# A nanobody against a Bacteroidales collagenase-like protease

The target is a collagenase-like protease from a Bacteroidales bacterium, possibly a single domain of it.

Target sequence: MFNRGFWDGYYLGRRLGEWSQRHSSSATKRKEFIGIATNYFSNLEVGEFVVQTGEINIGDEIIIMGPTTGVLETCITEIHNNHGKAEKAVKGEVFAVRVPDKIRRNDKLYKLVLNT

Starting nanobody, numbered sequentially along the chain: DVQLVESGGGLVQAGGSLRLSCAASGFTFSNYNMYWGRQAPGKGREWVSGINRDGSSTAYASSVKGRFTISRDNAKNTLYLQMNNLKPEDTALYYCVKAESELLLLIQEGNENDYWGQGTQVTVSS

Computed backbone of the complex, before any changes:
Amino acid sequence: MFNRGFWDGYYLGRRLGEWSQRHSSSATKRKEFIGIATNYFSNLEVGEFVVQTGEINIGDEIIIMGPTTGVLETCITEIHNNHGKAEKAVKGEVFAVRVPDKIRRNDKLYKLVLNT
Amino acid sequence: DVQLVESGGGLVQAGGSLRLSCAASGFTFSNYNMYWGRQAPGKGREWVSGINRDGSSTAYASSVKGRFTISRDNAKNTLYLQMNNLKPEDTALYYCVKAESELLLLIQEGNENDYWGQGTQVTVSS
């Protein structure tokens, strides 16, 4: 929210200085591997992904992780595929969603799901 | 080694036609979306027209729709642009481009990892 270099912390869609603690305090959730990033369009703030397992739905909380990217968490608000807007993406499908920061090809995509 | 070699450009009077070709090698042509871009003197690159990997869907910039037709022949590894009713504002260096994105709607934005050919000059005189 403020100048990132001087103060760390925010957001749903932003980074908070307590992010890792808040994430840890969600101990009732687990990461489910979904697939990988295939592209990023910085002028649109859009990431392109392929689903390798499971599915992704509007409203899912996601984590994108990679060696250069680090850890980026955001929420799925809209999904696009070759047919237009979609409610979900399933195994084998390529889709695009808003991602507020740069990601890299082969970054891992997870969704946060509730533990039973 | 990816290669894209454009040909078919030239000097033509307004109202005329040209057919551009792009010979592709060094990759499995039929696995990739392709597009044509152009760059007019003193301007940035402009997306012109795109086509998906099997040729079943096409898209056009509004400035060329109805006048240009993109096509591909996957058996010949060749991309085409039929340009009809050419106007002086169509004067540009035309590039064949191998798209990084698998989503046709996103290739209009271009990507830094897209592979661009060397281009073929089209000059339209009034």

All structures and binding effects described here are calculated, not measured.

## The flanks of the CDR3 loop

Trial 1 makes S101N+N113Y in the binder's CDR3, and predicted binding is stronger. The starting nanobody has no reliable placement on the target. Now Asn101 rests against the target's Phe41, while Tyr113 lies along the target's Arg105 and hydrogen-bonds to its backbone. An aromatic ring suits arginine's long, flat-ended side chain, although either mutation could supply the gain. This design becomes the parent, the best so far and the basis for further mutations.

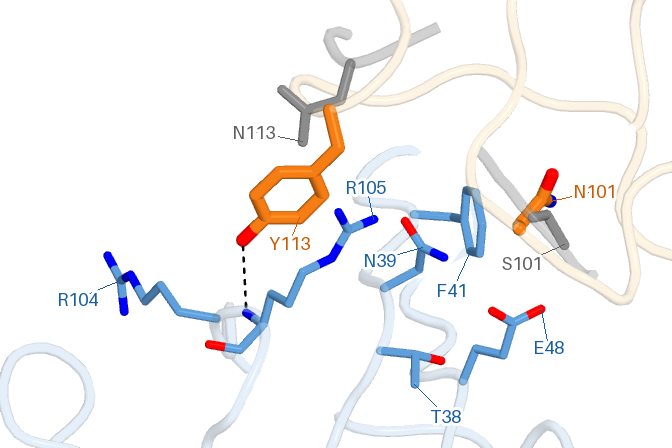
S101N+N113Y near the target's Phe41 and Arg105, with old side chains gray, new ones orange and target residues blue. Throughout, dashed lines are the polar contacts of just the one model drawn; the text counts only contacts that most of the models share.

Trial 2, E102K+N111D+E112D, is strongly disfavored by the calculation. In the parent, Glu102 hydrogen-bonds through its backbone to the target's Glu48 and touches Val94. The binder's Asn111 hydrogen-bonds to the target's Asn39 and Tyr40 backbone and packs against Phe41, while Glu112 forms a salt bridge with the target's Lys102. The variant cannot be placed with confidence, so we cannot see which interaction gives way.

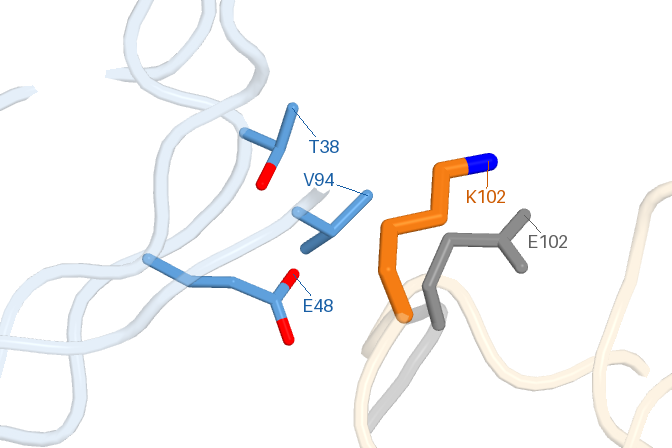
E102K beside the target's Thr38, Glu48 and Val94.

With L103R+Q108M+Y113H, trial 3 is much less likely to bind, by the model. The parent's Leu103 nestles among the target's Glu48, Asn81, Asn82, Val94, Phe95 and Ala96, whereas Gln108 only grazes Met1. No dependable pose remains. A long, charged arginine plausibly fits that partly hydrophobic pocket poorly, but Tyr113 is replaced too.

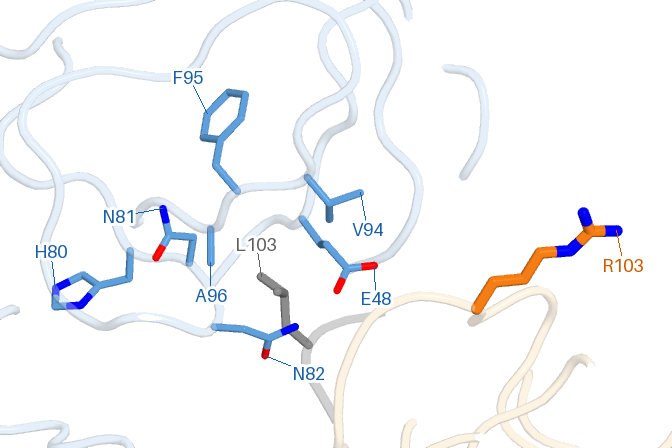
L103R, overlaid on the parent's pose, among the target's Glu48, Asn81, Val94 and Ala96.

## The surface around the target's Phe41

Trial 4 introduces Q108Y+N111G+Y113H, and predicted binding is far weaker. Glycine has no side chain to make Asn111's hydrogen bonds, and histidine offers the target's Arg105 a smaller ring than tyrosine does. Either could explain why the placement becomes uncertain. Gln108 has little contact to lose.

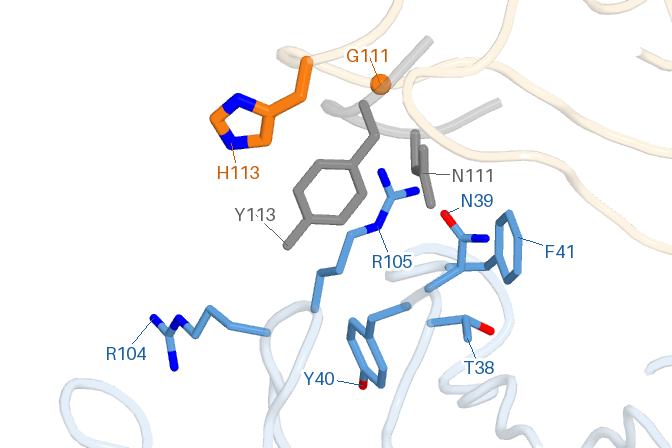
N111G and Y113H, superposed on the parent's pose, near the target's Asn39, Phe41 and Arg105.

The calculation disfavors trial 5, Q108Y+E109V+Y113S. The parent's Glu109 lies against the target's Phe41, Asn43 and Leu44, hydrogen-bonding to both the side chain and backbone of Asn43. Valine lacks that reach and polarity, and serine removes the ring at binder position 113. These are likely costs, though no trustworthy pose confirms them.

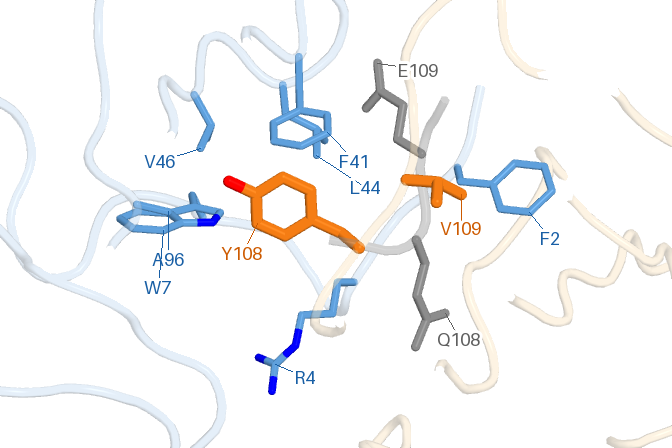
E109V and Q108Y with the target's Arg4, Phe41 and Leu44.

In trial 6, G110V+N111I+Y113E makes the nanobody much less likely to bind, by the model. The parent's Gly110 just brushes the target's Phe41. Isoleucine cannot reproduce the hydrogen bonds of Asn111's amide. Glutamate might seem a natural partner for the target's Arg105, but the variant has no settled position, and the charge evidently does not rescue this combination.

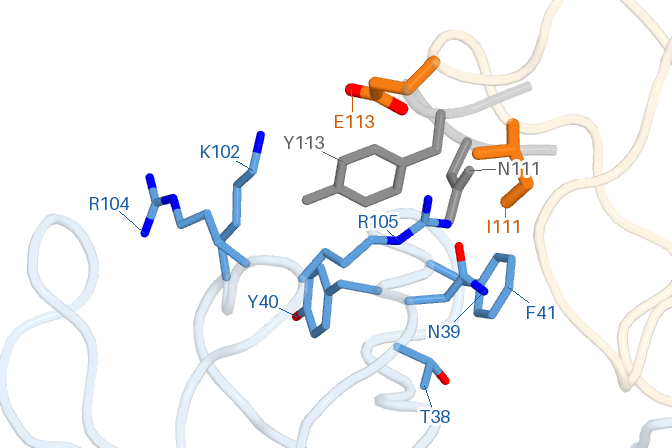
N111I and Y113E, placed on the parent's pose, near the target's Asn39, Phe41 and Arg105.

Predicted binding weakens in trial 7, E102T+L106Y+E109Q. The parent's Leu106 sits against the target's Phe2, His80 and Asn81, where tyrosine may be too bulky. Threonine could in principle keep Glu102's backbone hydrogen bond, and glutamine preserves Glu109's length without its charge. With the pose unresolved, the cause stays open.

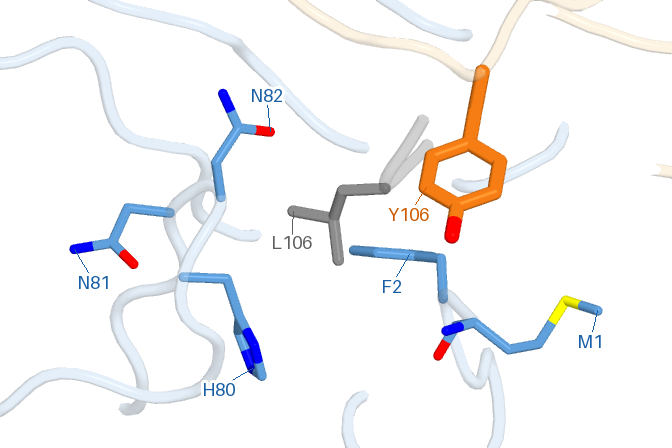
L106Y, set onto the parent's pose, beside the target's Phe2, His80 and Asn81.

Trial 8 shortens side chains with I107A+E112D and is disfavored by the calculation. Ile107 covers part of the target's Phe41, which alanine would do less well. Aspartate retains the charge that pairs Glu112 with the target's Lys102, but is one carbon shorter. The model finds no convincing arrangement, and the two effects cannot be separated.

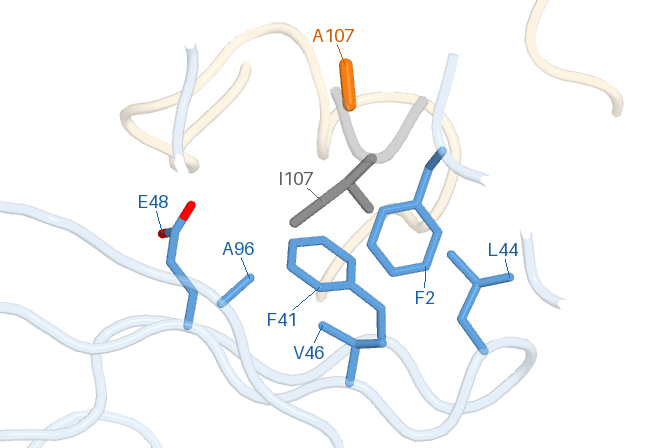
I107A, overlaid on the parent's pose, near the target's Phe41, Leu44 and Val46.

## The Val94 pocket and the target's Lys102

Trial 9, L103F+E109R+E112P, is less likely to bind, by the model. Phenylalanine keeps binder position 103 hydrophobic but may crowd the pocket by the target's Val94. Arginine reverses Glu109's charge, and proline removes the acid facing the target's Lys102 while constraining the loop. Any of these might account for the poorly defined complex.

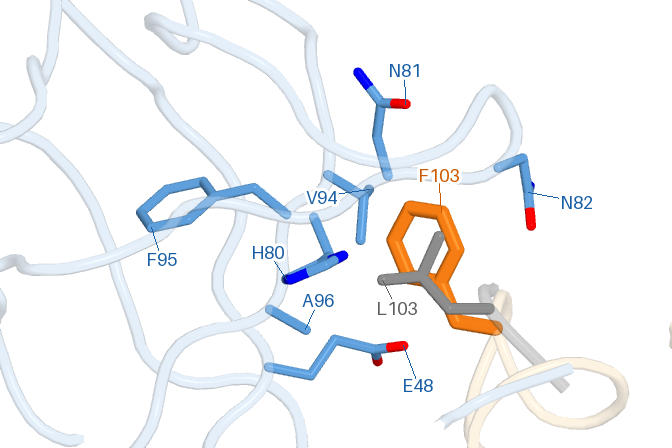
L103F, superposed on the parent's pose, among the target's Asn81, Val94, Phe95 and Ala96.

For N111D+E112D in trial 10, predicted binding is much weaker, again without a reliable pose. Both mutations look conservative, but aspartate lacks asparagine's hydrogen-bond donor, which may matter beside the target's Asn39 and Tyr40. This is trial 2 without E102K, so the lysine is not needed for a large loss.

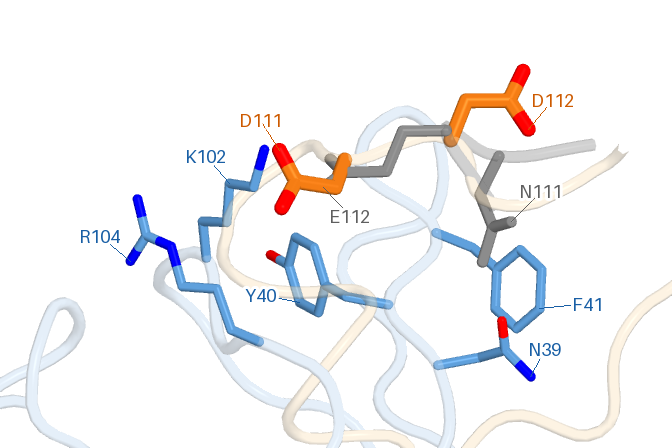
N111D+E112D, placed on the parent's pose, near the target's Asn39, Tyr40 and Lys102.

Trial 11 tests E102K+N111D, and the calculation disfavors it. Glu112 remains available to the target's Lys102, which may be why the loss is milder than in trial 2, though the placement is still doubtful. N111D is common to trials 2, 10 and 11, making it a suspect without proving it responsible.

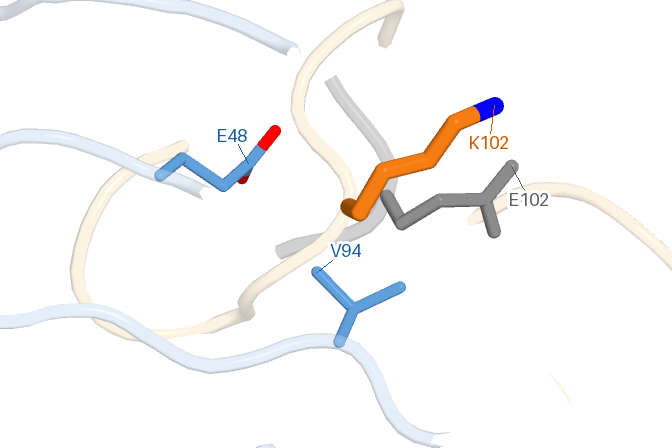
E102K next to the target's Glu48 and Val94.

Y35D+E112D, in trial 12, is far less likely to bind, by the model. The binder's Tyr35, in CDR1, has no consistent contact with the target, and aspartate keeps the charge at 112, so the contacts do not readily explain the loss or the unresolved pose. Perhaps Tyr35 supports the nanobody's own structure.

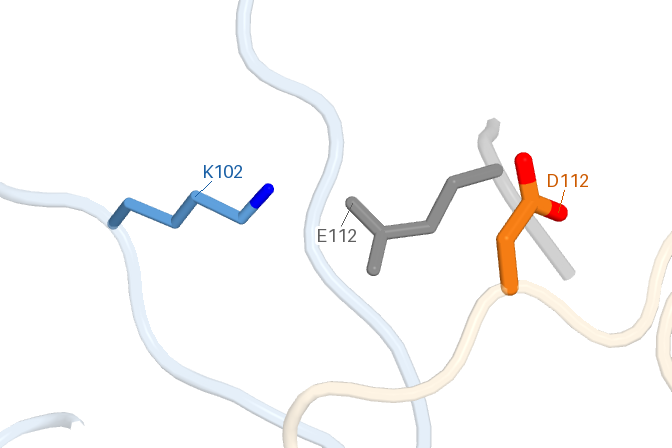
E112D, set onto the parent's pose, beside the target's Lys102.

Trial 13 combines E102Q+N111D+Y113N, with weaker predicted binding and no secure placement. Glutamine should still permit the backbone hydrogen bond to the target's Glu48. The likelier costs are the loss of Asn111's amide and the return to the starting asparagine at 113, which takes the ring away from the target's Arg105.

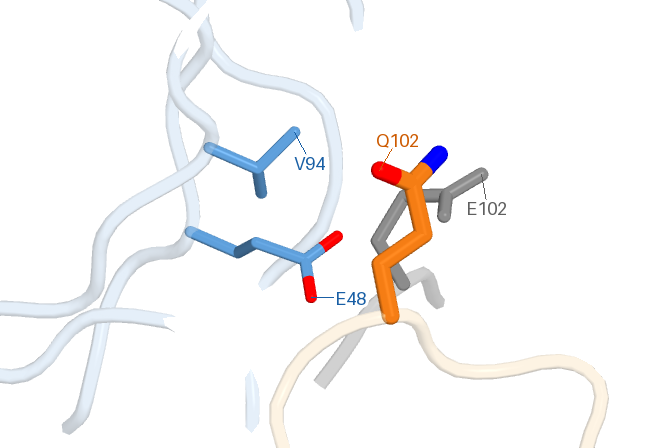
E102Q near the target's Glu48 and Val94.

## The loop tip and the target's His80 to Asn82

The calculation heavily disfavors N101Y+L103T+L106T in trial 14. Small, polar threonines replace the leucines that fill the target's Val94 pocket and meet its Phe2 and His80, probably reducing the buried hydrophobic surface. Tyrosine also adds bulk where Asn101 touches the target's Phe41. The model cannot position this variant reliably.

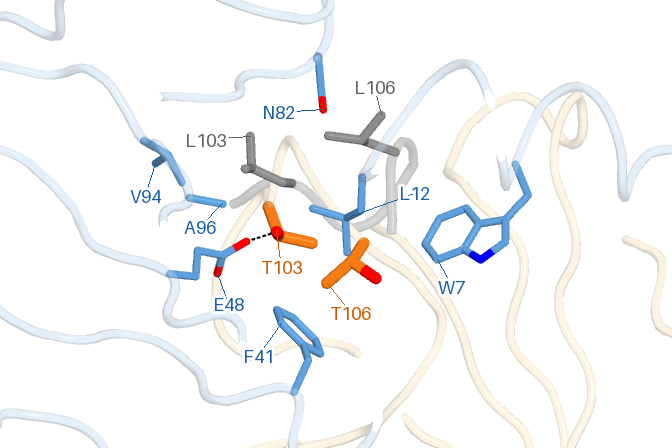
L103T and L106T with the target's Phe41, Asn82, Val94 and Ala96.

Trial 15 makes N101S+L105F+G110F, and predicted binding is much stronger. Ser101, the starting residue restored, hydrogen-bonds to the target's Glu48, whereas Asn101 lay against Phe41. Leu105 had no lasting contact, but Phe105 packs against the target's His80 and Asn81, plausibly because its broad ring reaches further. Phe110, like the glycine before it, only skims the target's Phe41.

The binder also shifts on the target. Leu104 gains a backbone hydrogen bond to the target's Asn82, and Leu106 leaves His80 for Phe41 and Val46. Leu103 gives up its backbone hydrogen bond to Glu48 and its packing against Asn82. The gain belongs to the set of mutations, and this design becomes the parent.

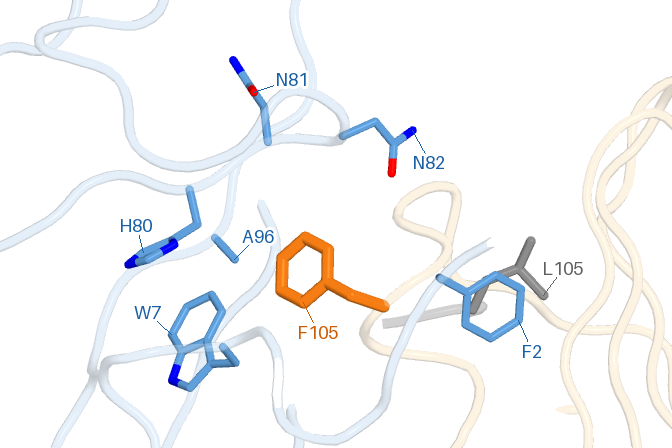
L105F, with the previous binder overlaid on the new pose, near the target's His80, Asn81 and Asn82.

Trial 16, S101G+F105L, is much less likely to bind than this new parent, by the model. Glycine removes the hydroxyl available to the target's Glu48, and leucine withdraws the ring from His80 and Asn81. Phe110 is still present, so it is not enough on its own to hold a well-defined pose.

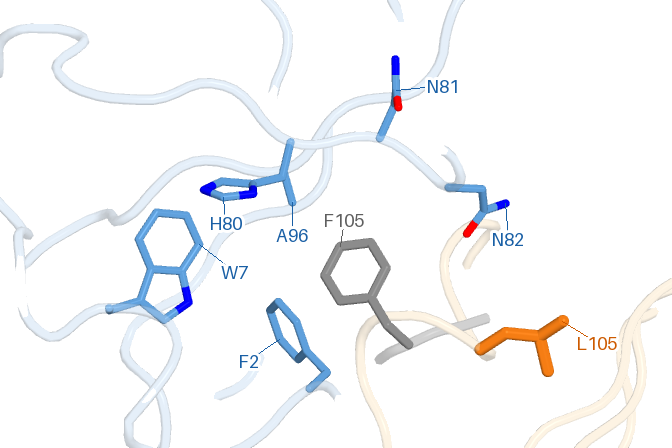
F105L beside the target's Phe2, His80 and Asn81.

With L104F+F105G+Y113F in trial 17, predicted binding is far weaker and the placement uncertain. The parent's Leu104 touches the target's Phe2 and bonds through its backbone to Asn82. Glycine strips away Phe105's packing altogether. Phenylalanine at 113 keeps a ring for the target's Asn39 and Arg105 but lacks the hydroxyl that may bond to Arg105's backbone. Here, as in trial 16, removing Phe105 accompanies a large loss.

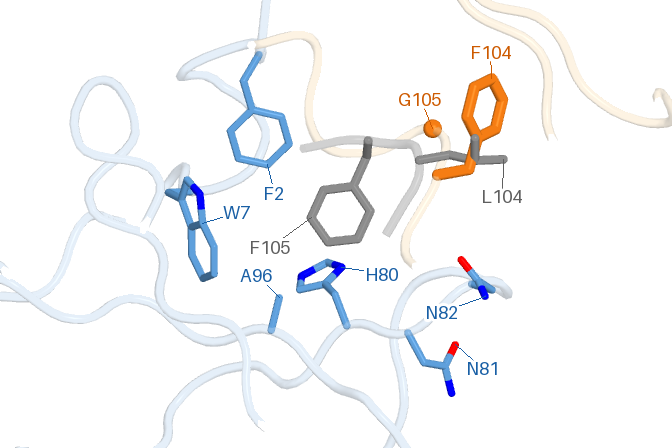
F105G and L104F near the target's Phe2, His80 and Asn82.

Trial 18, E102K+L104F+E112D, is favored by the calculation. The binder's Lys102 keeps Glu102's backbone hydrogen bonds to the target's Glu48 and Asn82, and its contact with Val94. Phe104 keeps the backbone bond to Asn82 but loses Leu104's contact with Phe2, and Asp112 preserves the salt bridge to the target's Lys102.

These contacts do not explain the gain, although exchanging an acid for a base near the target's Glu48 may ease repulsion. Each mutation appeared earlier in a disfavored combination, so a group's result need not apply to its members, especially on a different parent. All three are carried forward.

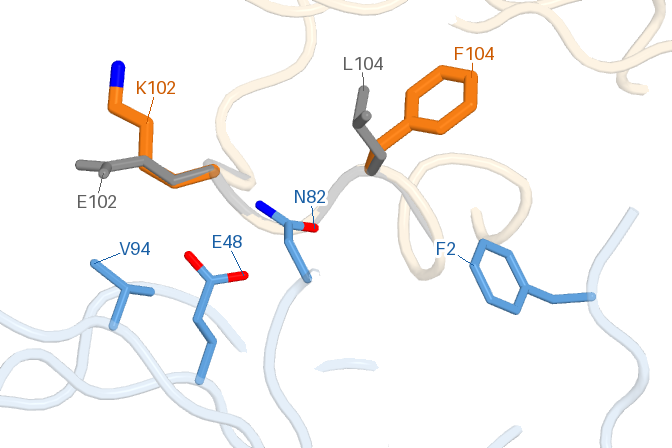
E102K and L104F with the target's Phe2, Glu48, Asn82 and Val94.

## The whole interface

The design from trial 18 is the best overall. Its predicted binding is much stronger than that of the starting nanobody, though the modelled interface is only moderately certain. It carries E102K+L104F+L105F+G110F+E112D+N113Y.

Final sequence: DVQLVESGGGLVQAGGSLRLSCAASGFTFSNYNMYWGRQAPGKGREWVSGINRDGSSTAYASSVKGRFTISRDNAKNTLYLQMNNLKPEDTALYYCVKAESKLFFLIQEFNDYDYWGQGTQVTVSS

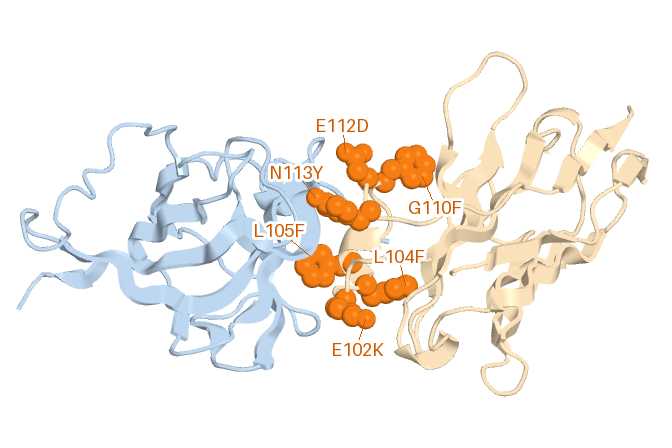
The final complex, with the target pale blue, the binder pale orange and the side chains that differ from the start as orange spheres.

CDR3 carries the interface. Because no mutation is tested alone, the preferences below are inferences. At the loop tip, the predictions favor hydrophobic side chains: Leu103 in the pocket by the target's Val94, Phe95 and Ala96, Phe105 against Phe2, Phe6, His80 and Asn81, and Leu106 on Phe41 and Val46. Binder positions 102 and 104 hydrogen-bond through their backbones and tolerate more than one side chain, with lysine and phenylalanine in the favored combination.

Around this core, the predictions favor matched polar groups. Small Ser101 hydrogen-bonds to the target's Glu48, and the amide of Asn111 suits Asn39. The binder's acids Glu100, Glu109 and Asp112 pair with the target's Arg105, Arg4 and Lys102, respectively, while Tyr113 both packs against Arg105 and bonds to its backbone.

The predictions argue against replacing the binder's Leu103, Asn111 or Tyr113, shrinking Phe105, or removing the acid at 109. Every variant that does so is disfavored, even when the substitution looks chemically modest.